Side-chain replacements in a minibinder against a Nitrospirota protein-tyrosine-phosphatase

The target was a protein-tyrosine-phosphatase from Nitrospirota.

Target sequence: MSNSKTSCLSMQDLSIEKKTKILTVCTGNICRSPMAEGILRMIFQAHPSIVVSSAGTHALEGNPATEFSVLASMEKGIDITGHRARPLDGALIRSSSIILCMEPAHVEWLISLESSVYERVYNLADFSETTGSKRKIADPYGCSLREYRLCFAEINKCIHNFIVVGREKNLL

Starting binder sequence: QSDDDRRRRRNRRHLISFAGYFIRALRKALEDGDEEKLRDLRRQASEFIDMYYPFGGGFDPEVIRVLRELEELLRRLA

Predicted starting complex, target first:
Amino acid sequence: MSNSKTSCLSMQDLSIEKKTKILTVCTGNICRSPMAEGILRMIFQAHPSIVVSSAGTHALEGNPATEFSVLASMEKGIDITGHRARPLDGALIRSSSIILCMEPAHVEWLISLESSVYERVYNLADFSETTGSKRKIADPYGCSLREYRLCFAEINKCIHNFIVVGREKNLL
Amino acid sequence: QSDDDRRRRRNRRHLISFAGYFIRALRKALEDGDEEKLRDLRRQASEFIDMYYPFGGGFDPEVIRVLRELEELLRRLA
């Protein structure tokens, strides 16, 4: 059979659908989770088997990332100007391999929507080098650009620490 | 623009649903005496209101009413 129209489709192309999907989550999907999404996309830009997206627990669809989130990201070479907010839904939760939240309240919201997800949801702040009372990545909404820069830096640090643990647990 | 109309209608439904959720969740956290959850919910609801309330003028009276109900609840809990 020499039919060239048998095309590029193969079982390998179909198996690429078994991608690792990482979802970042905050409340509005305009401050923290778009920055986290951008950082992860930069880290995994050479890994086509890893797909990154973001959503909000109470986001309205279509909102862009805040100006300061865009600026803080851009200062690090990360372009999130194309970001458009979207709310979580059950299908998105079920299709995600790893879900990274900014605080415990986001984790609780996800579990309330889909209880089976508890093994795949992580509070990103748990991967800080500092344990103490810091159990969330504070929402910079309404604050200065300086606060957004600090928020970006903390998210970046926690993501890198998460990746180390994730590789040790064969999640990545 | 038909995509814009569909998105606007979805956002209307989500906004009403989310505001209703916050109202119910705040009342439940208060009833349960769960101070940590109440604090977290107040912060989340305040972010939600600040994000969308100034643009509520583009929504119908029901959206405005629900947002005001939530705002008043937050004020009483402050």

All structures and outcomes described here were computed from models of the binding interface, and none was measured.

1. With R10→L in the binder's first helix and Y52→W in its second, predicted recognition of the target deteriorated. Neither this mutant nor the starting design could be placed reliably on the target, so contacts offered no explanation.

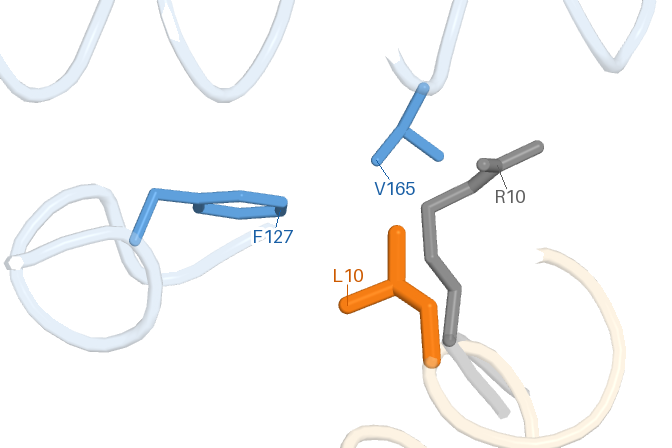
R10→L near target F127 and V165, with the earlier binder overlaid on the mutant's pose (old side chain gray, new orange, target residues blue). Throughout, dashed lines are the polar contacts of just the one model drawn; the discussion ignores those that don't recur across predictions.

2. The sequence containing R10→W and, in helix 2, D40→E was predicted to bind more loosely than the start. Its position was also uncertain, leaving the effects of the large ring and longer acid unresolved.

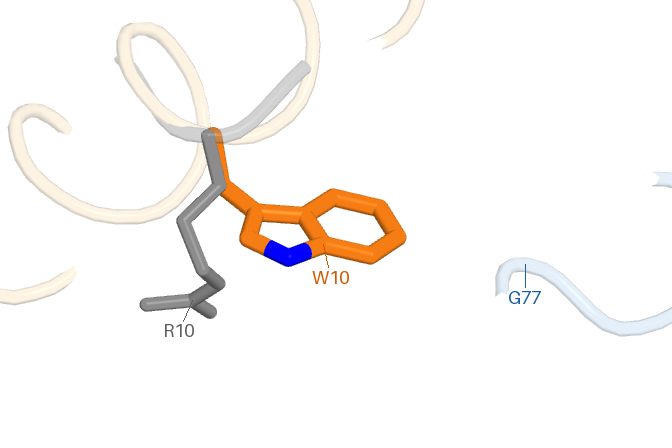
R10→W near target G77, with the earlier binder overlaid on the mutant's pose.

3. The computed outcome of R7→Q and F22→G in helix 1, with R43→K and F48→S in helix 2, was a loss of binding. Removing aromatic rings may have cost packing surface, but no dependable structure supported this.

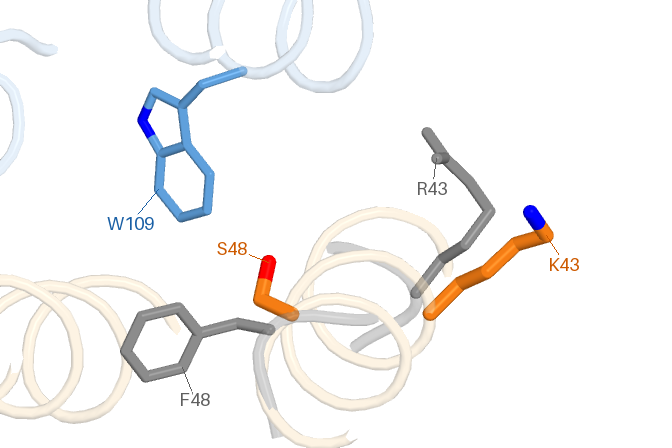
R43→K and F48→S near target W109, with the earlier binder overlaid on the mutant's pose.

4. R10→K with F18→T, both in helix 1, was in a word worse, as modelled. The binding mode remained undefined, and the start was still the running best.

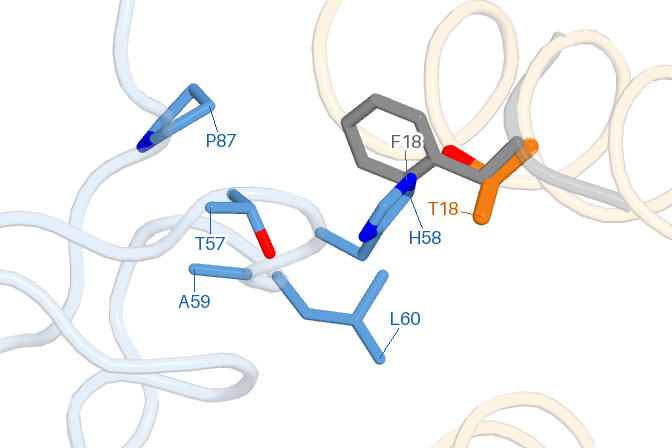
F18→T with target T57, H58, A59, L60 and P87.

5. For F22→W in helix 1 and V66→I in helix 3, the predicted effect was favorable. A credible complex emerged, with binder W22 resting against target H58, while I66 had no consistent contact. The larger ring plausibly helped seat the binder, although I66 could have contributed indirectly. This mutant became the running best.

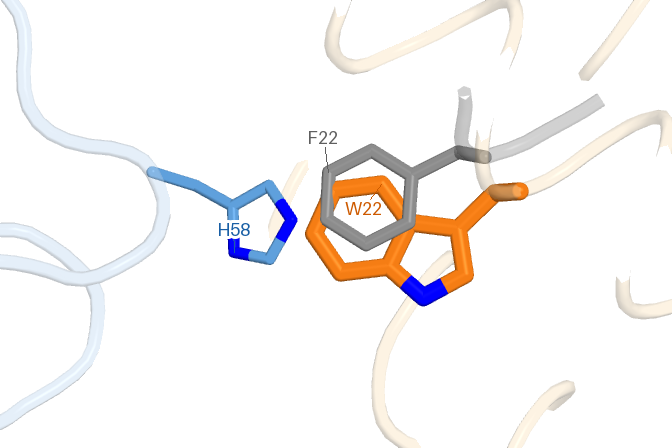
F22→W with target H58.

6. The variant with N11→Q in helix 1 and D40→P in helix 2 probably bound much worse, according to the prediction. Binder N11 had lain against target L60 and E61, hydrogen-bonding to the E61 backbone, whereas D40 only grazed target A105. The mutant had no reliable placement. A longer amide may have spoiled the hydrogen bond, or proline may have distorted the helix.

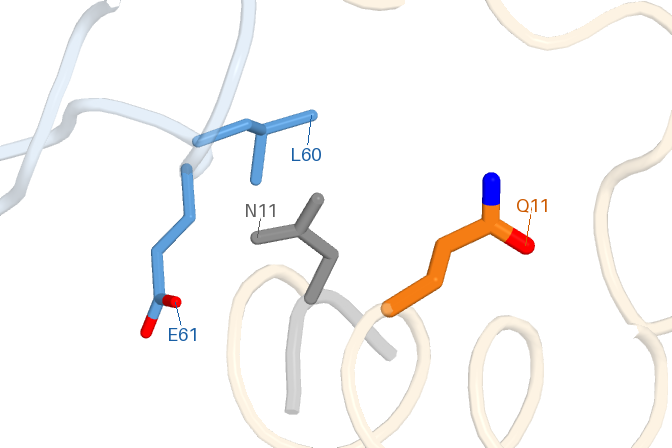
N11→Q with target L60 and E61, the mutant overlaid on the earlier pose.

7. When H14→R in helix 1 and M51→Q in helix 2 were made, predicted recognition continued essentially unaltered. Binder R14 exchanged histidine's hydrogen bond to target E61 for a salt bridge and still touched P87. Binder M51 had covered target G28, I30 and Y141; the more polar Q51 kept I30 and hydrogen-bonded through its backbone to N63.

The binder shifted, bringing its F18, Y21 and W22 against target L60, H58 and T27, respectively. It lost R10's packing on target E61, along with F48's packing and Y52's hydrogen bond at target H58. Gains and losses apparently balanced, and neither replacement was retained.

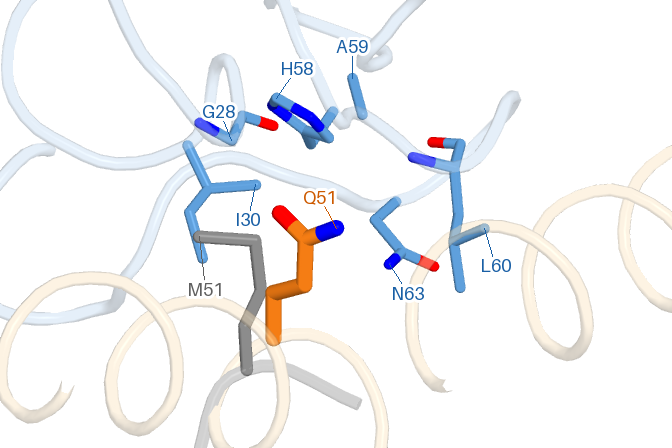
M51→Q with target G28, I30, H58, L60 and N63, the earlier binder overlaid on the mutant's pose.

8. The sequence containing R7→F in helix 1 and E47→D in helix 2 bound more loosely in the prediction. Binder R7 had rested against target E61, and E47 sat near the like-charged target D139. The new arrangement was uncertain, but phenylalanine presumably suited an acidic neighbor poorly, while aspartate preserved the negative charge.

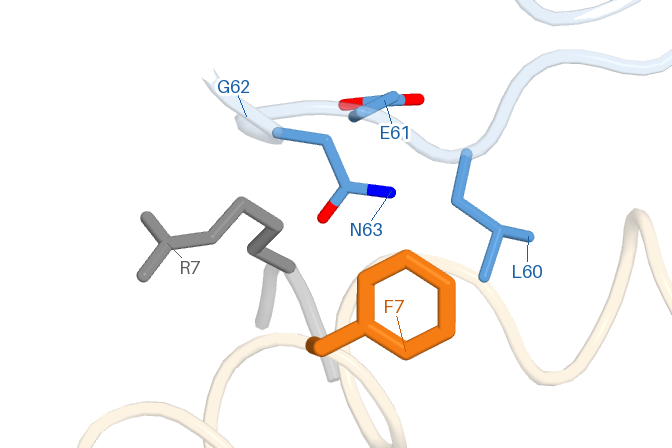
R7→F with target L60, E61, G62 and N63, the mutant overlaid on the earlier pose.

9. The outcome of reverting W22→F, together with Y52→F, was a predicted loss of binding. The first reduced the ring against target H58. The second removed the hydroxyl from a tyrosine that had hydrogen-bonded to the H58 backbone and leaned on target L60. Either could explain why the complex was no longer well defined.

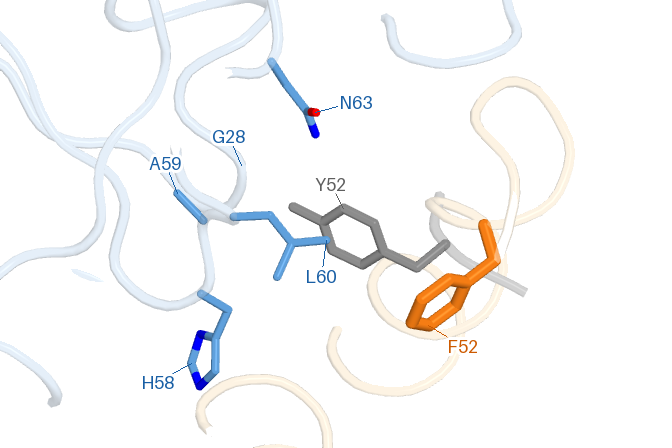
Y52→F with target G28, H58, A59, L60 and N63, the mutant overlaid on the earlier pose.

10. Taken together, R10→E, N11→Q, E47→L and Y52→W were modelled as far worse, with no trustworthy placement. Binder R10 had formed a salt bridge with target E61, so glutamate there probably turned attraction into repulsion. The hydrogen bonds from binder N11 and Y52 were also put at risk, and any benefit from removing the acid near target D139 was hidden.

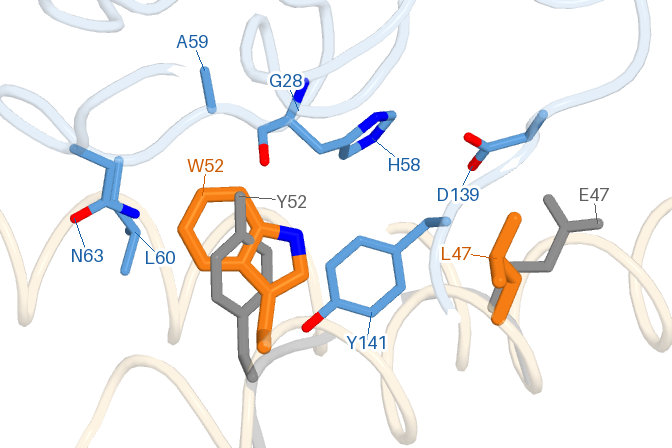
Y52→W and E47→L with target H58, L60, D139 and Y141 among others, the mutant overlaid on the earlier pose.

11. For F18→L, R43→A, M51→I and the loop replacement F55→V, the computed effect was strongly unfavorable. Binder F18 had lain against target H58, R43 had paired with target E103 despite nearby K136, and F55 had brushed target Y141. The mutant could not be positioned with confidence. Losing rings and a salt bridge, and introducing a branched residue against target G28, I30 and Y141, could all have contributed.

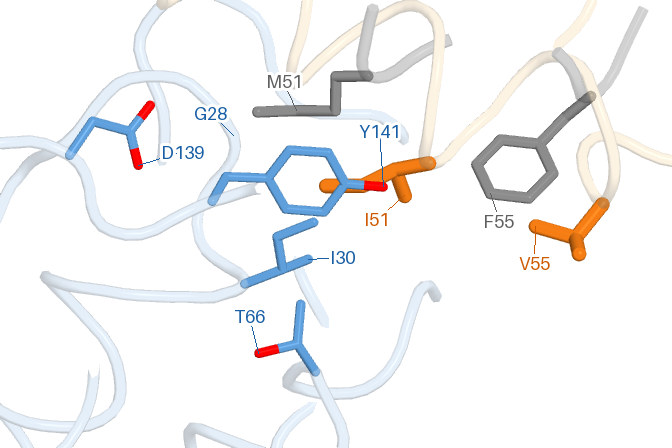
M51→I and F55→V with target G28, I30, T66, D139 and Y141.

12. The variant carrying R7→A, R10→Y, N11→Y and, in helix 2, K37→Q was expected to bind much worse. The first three altered residues gathered around target E61, and the last removed the charge that paired with target E108. Its binding mode was unresolved, consistent with a need for positive charges opposite these acids.

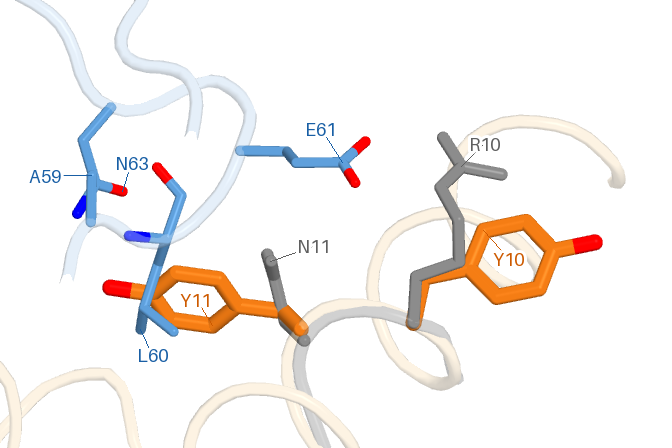
R10→Y and N11→Y with target A59, L60, E61 and N63, the mutant overlaid on the earlier pose.

13. Once R10→K, F18→V, M51→F and F55→L were made, predicted recognition deteriorated sharply, and the placement became doubtful. Lysine preserved the charge facing target E61, but valine removed the ring beside target H58. Rigid phenylalanine may also have fitted target G28, I30 and Y141 less well than flexible methionine. Binder F55's slight contact gave little clue to its role.

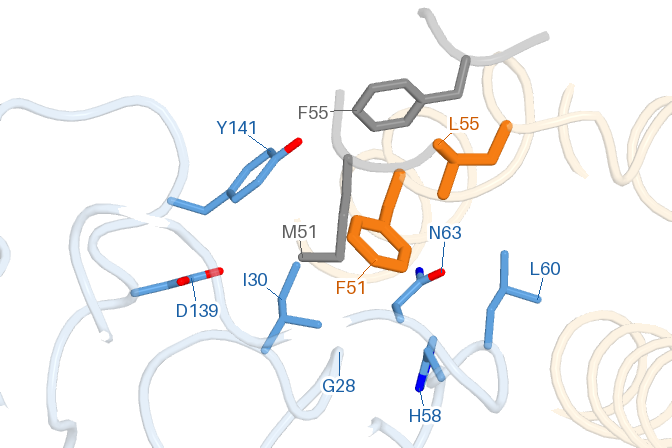
M51→F and F55→L with target G28, I30, N63 and Y141 among others.

14. The sequence containing F18→Y and Y21→F in helix 1, F48→W in helix 2 and P54→F in the following loop was predicted to bind far more tightly. Binder Y18 kept its contact with target H58 and added packing and a hydrogen bond to the backbone at A59. Binder F21 retained target W109 and now reached H58. Binder W48 stayed against H58 and hydrogen-bonded to its backbone, while Y52 lost its own bond there. F54, like the proline, made no persistent contact.

Rings that both enclosed target H58 and donated hydrogen bonds to its loop offered a likely explanation, though no replacement was isolated. All four entered the running best.

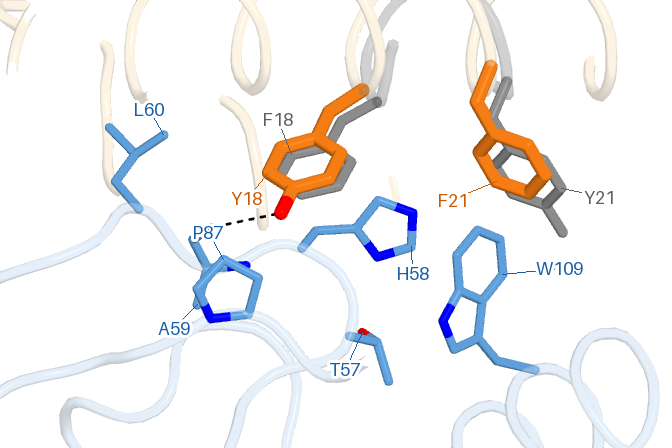
F18→Y and Y21→F with target T57, H58, A59, L60, P87 and W109.

15. The outcome of H14→R with P61→D, in binder helix 3, was a computed gain in binding. Binder R14 again formed a salt bridge with target E61 and touched P87, while R10 ceased packing against E61. Binder position 61 made no lasting contact before or after. The salt bridge was a plausible cause, but H14→R had been neutral alongside M51→Q, so the accompanying changes probably mattered. Both replacements joined the running best.

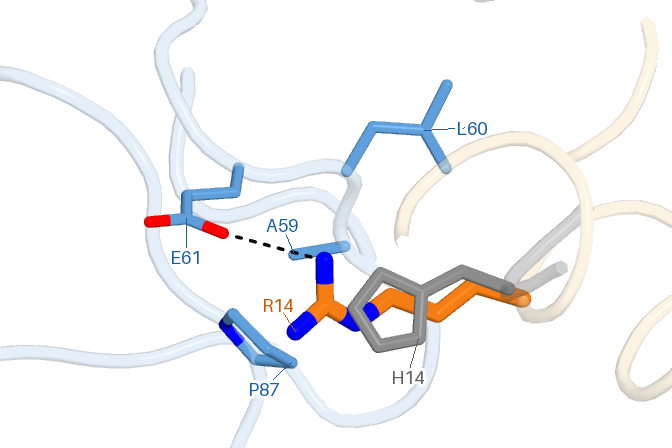
H14→R with target A59, L60, E61 and P87.

16. A19→S, E47→Q, F55→I and F59→M were, in combination, predicted to be far worse. Binder Q47 shed the charge near target E103 and D139 and settled against I30 and Y141. I55 kept phenylalanine's contact with target N63, and binder positions 19 and 59 remained without regular contacts.

The binder moved, its W22 and Q44 reaching target T27 and its D40 pairing with target K136. However, binder L15 left target L60, and Y18 lost both packing and its hydrogen bond at target A59. Loosening the hold on this loop may have outweighed the gains.

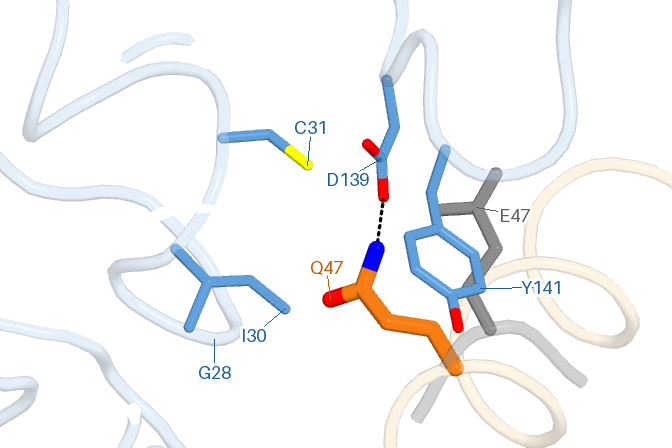
E47→Q with target G28, I30, C31, D139 and Y141, the earlier binder overlaid on the mutant's pose.

The best design overall was mutant 15, carrying H14→R, F18→Y, Y21→F, F22→W, F48→W, P54→F, P61→D and V66→I. It had a confidently modelled interface and was predicted to bind far better than the start.

Final binder sequence: QSDDDRRRRRNRRRLISYAGFWIRALRKALEDGDEEKLRDLRRQASEWIDMYYFFGGGFDDEVIRILRELEELLRRLA

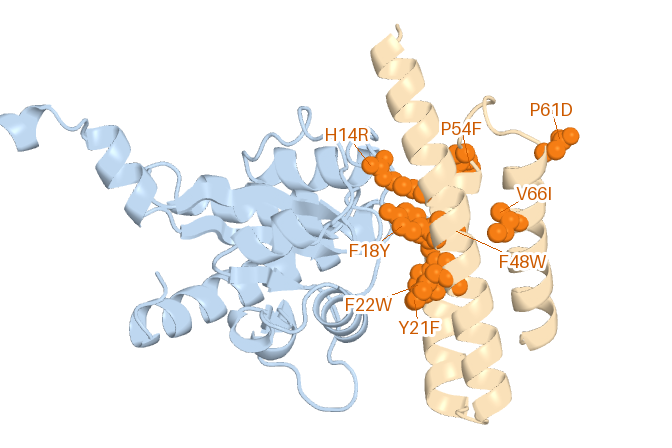
The whole final complex, with the target pale blue, the binder pale orange and side chains differing from the start as orange spheres.

The predictions favored a binder centered on the target loop from H58 to E61. Target H58 was best served by aromatic side chains at binder positions 18, 21, 22 and 48, with Y18 and W48 also hydrogen-bonding to the loop's backbone. Target L60 was covered by binder L15 and Y52. Target E61 suited arginines at binder positions 7, 10 and 14, together with the short amide of N11 against its backbone. Further out, binder K37 and R43 supplied positive charges for target E108 and E103. Flexible, nonpolar binder M51 lay against target G28, I30 and Y141, and in the final model binder F54 and F55 reached target Y141 and N63.

The predictions disfavored combinations that shrank the rings around target H58, removed or reversed positive charges facing its acids, enlarged binder N11 or put proline within helix 2. Binder E47 remained near like charges, yet no mutant that neutralized it improved. Because replacements always came in groups, these preferences are inferences about each position.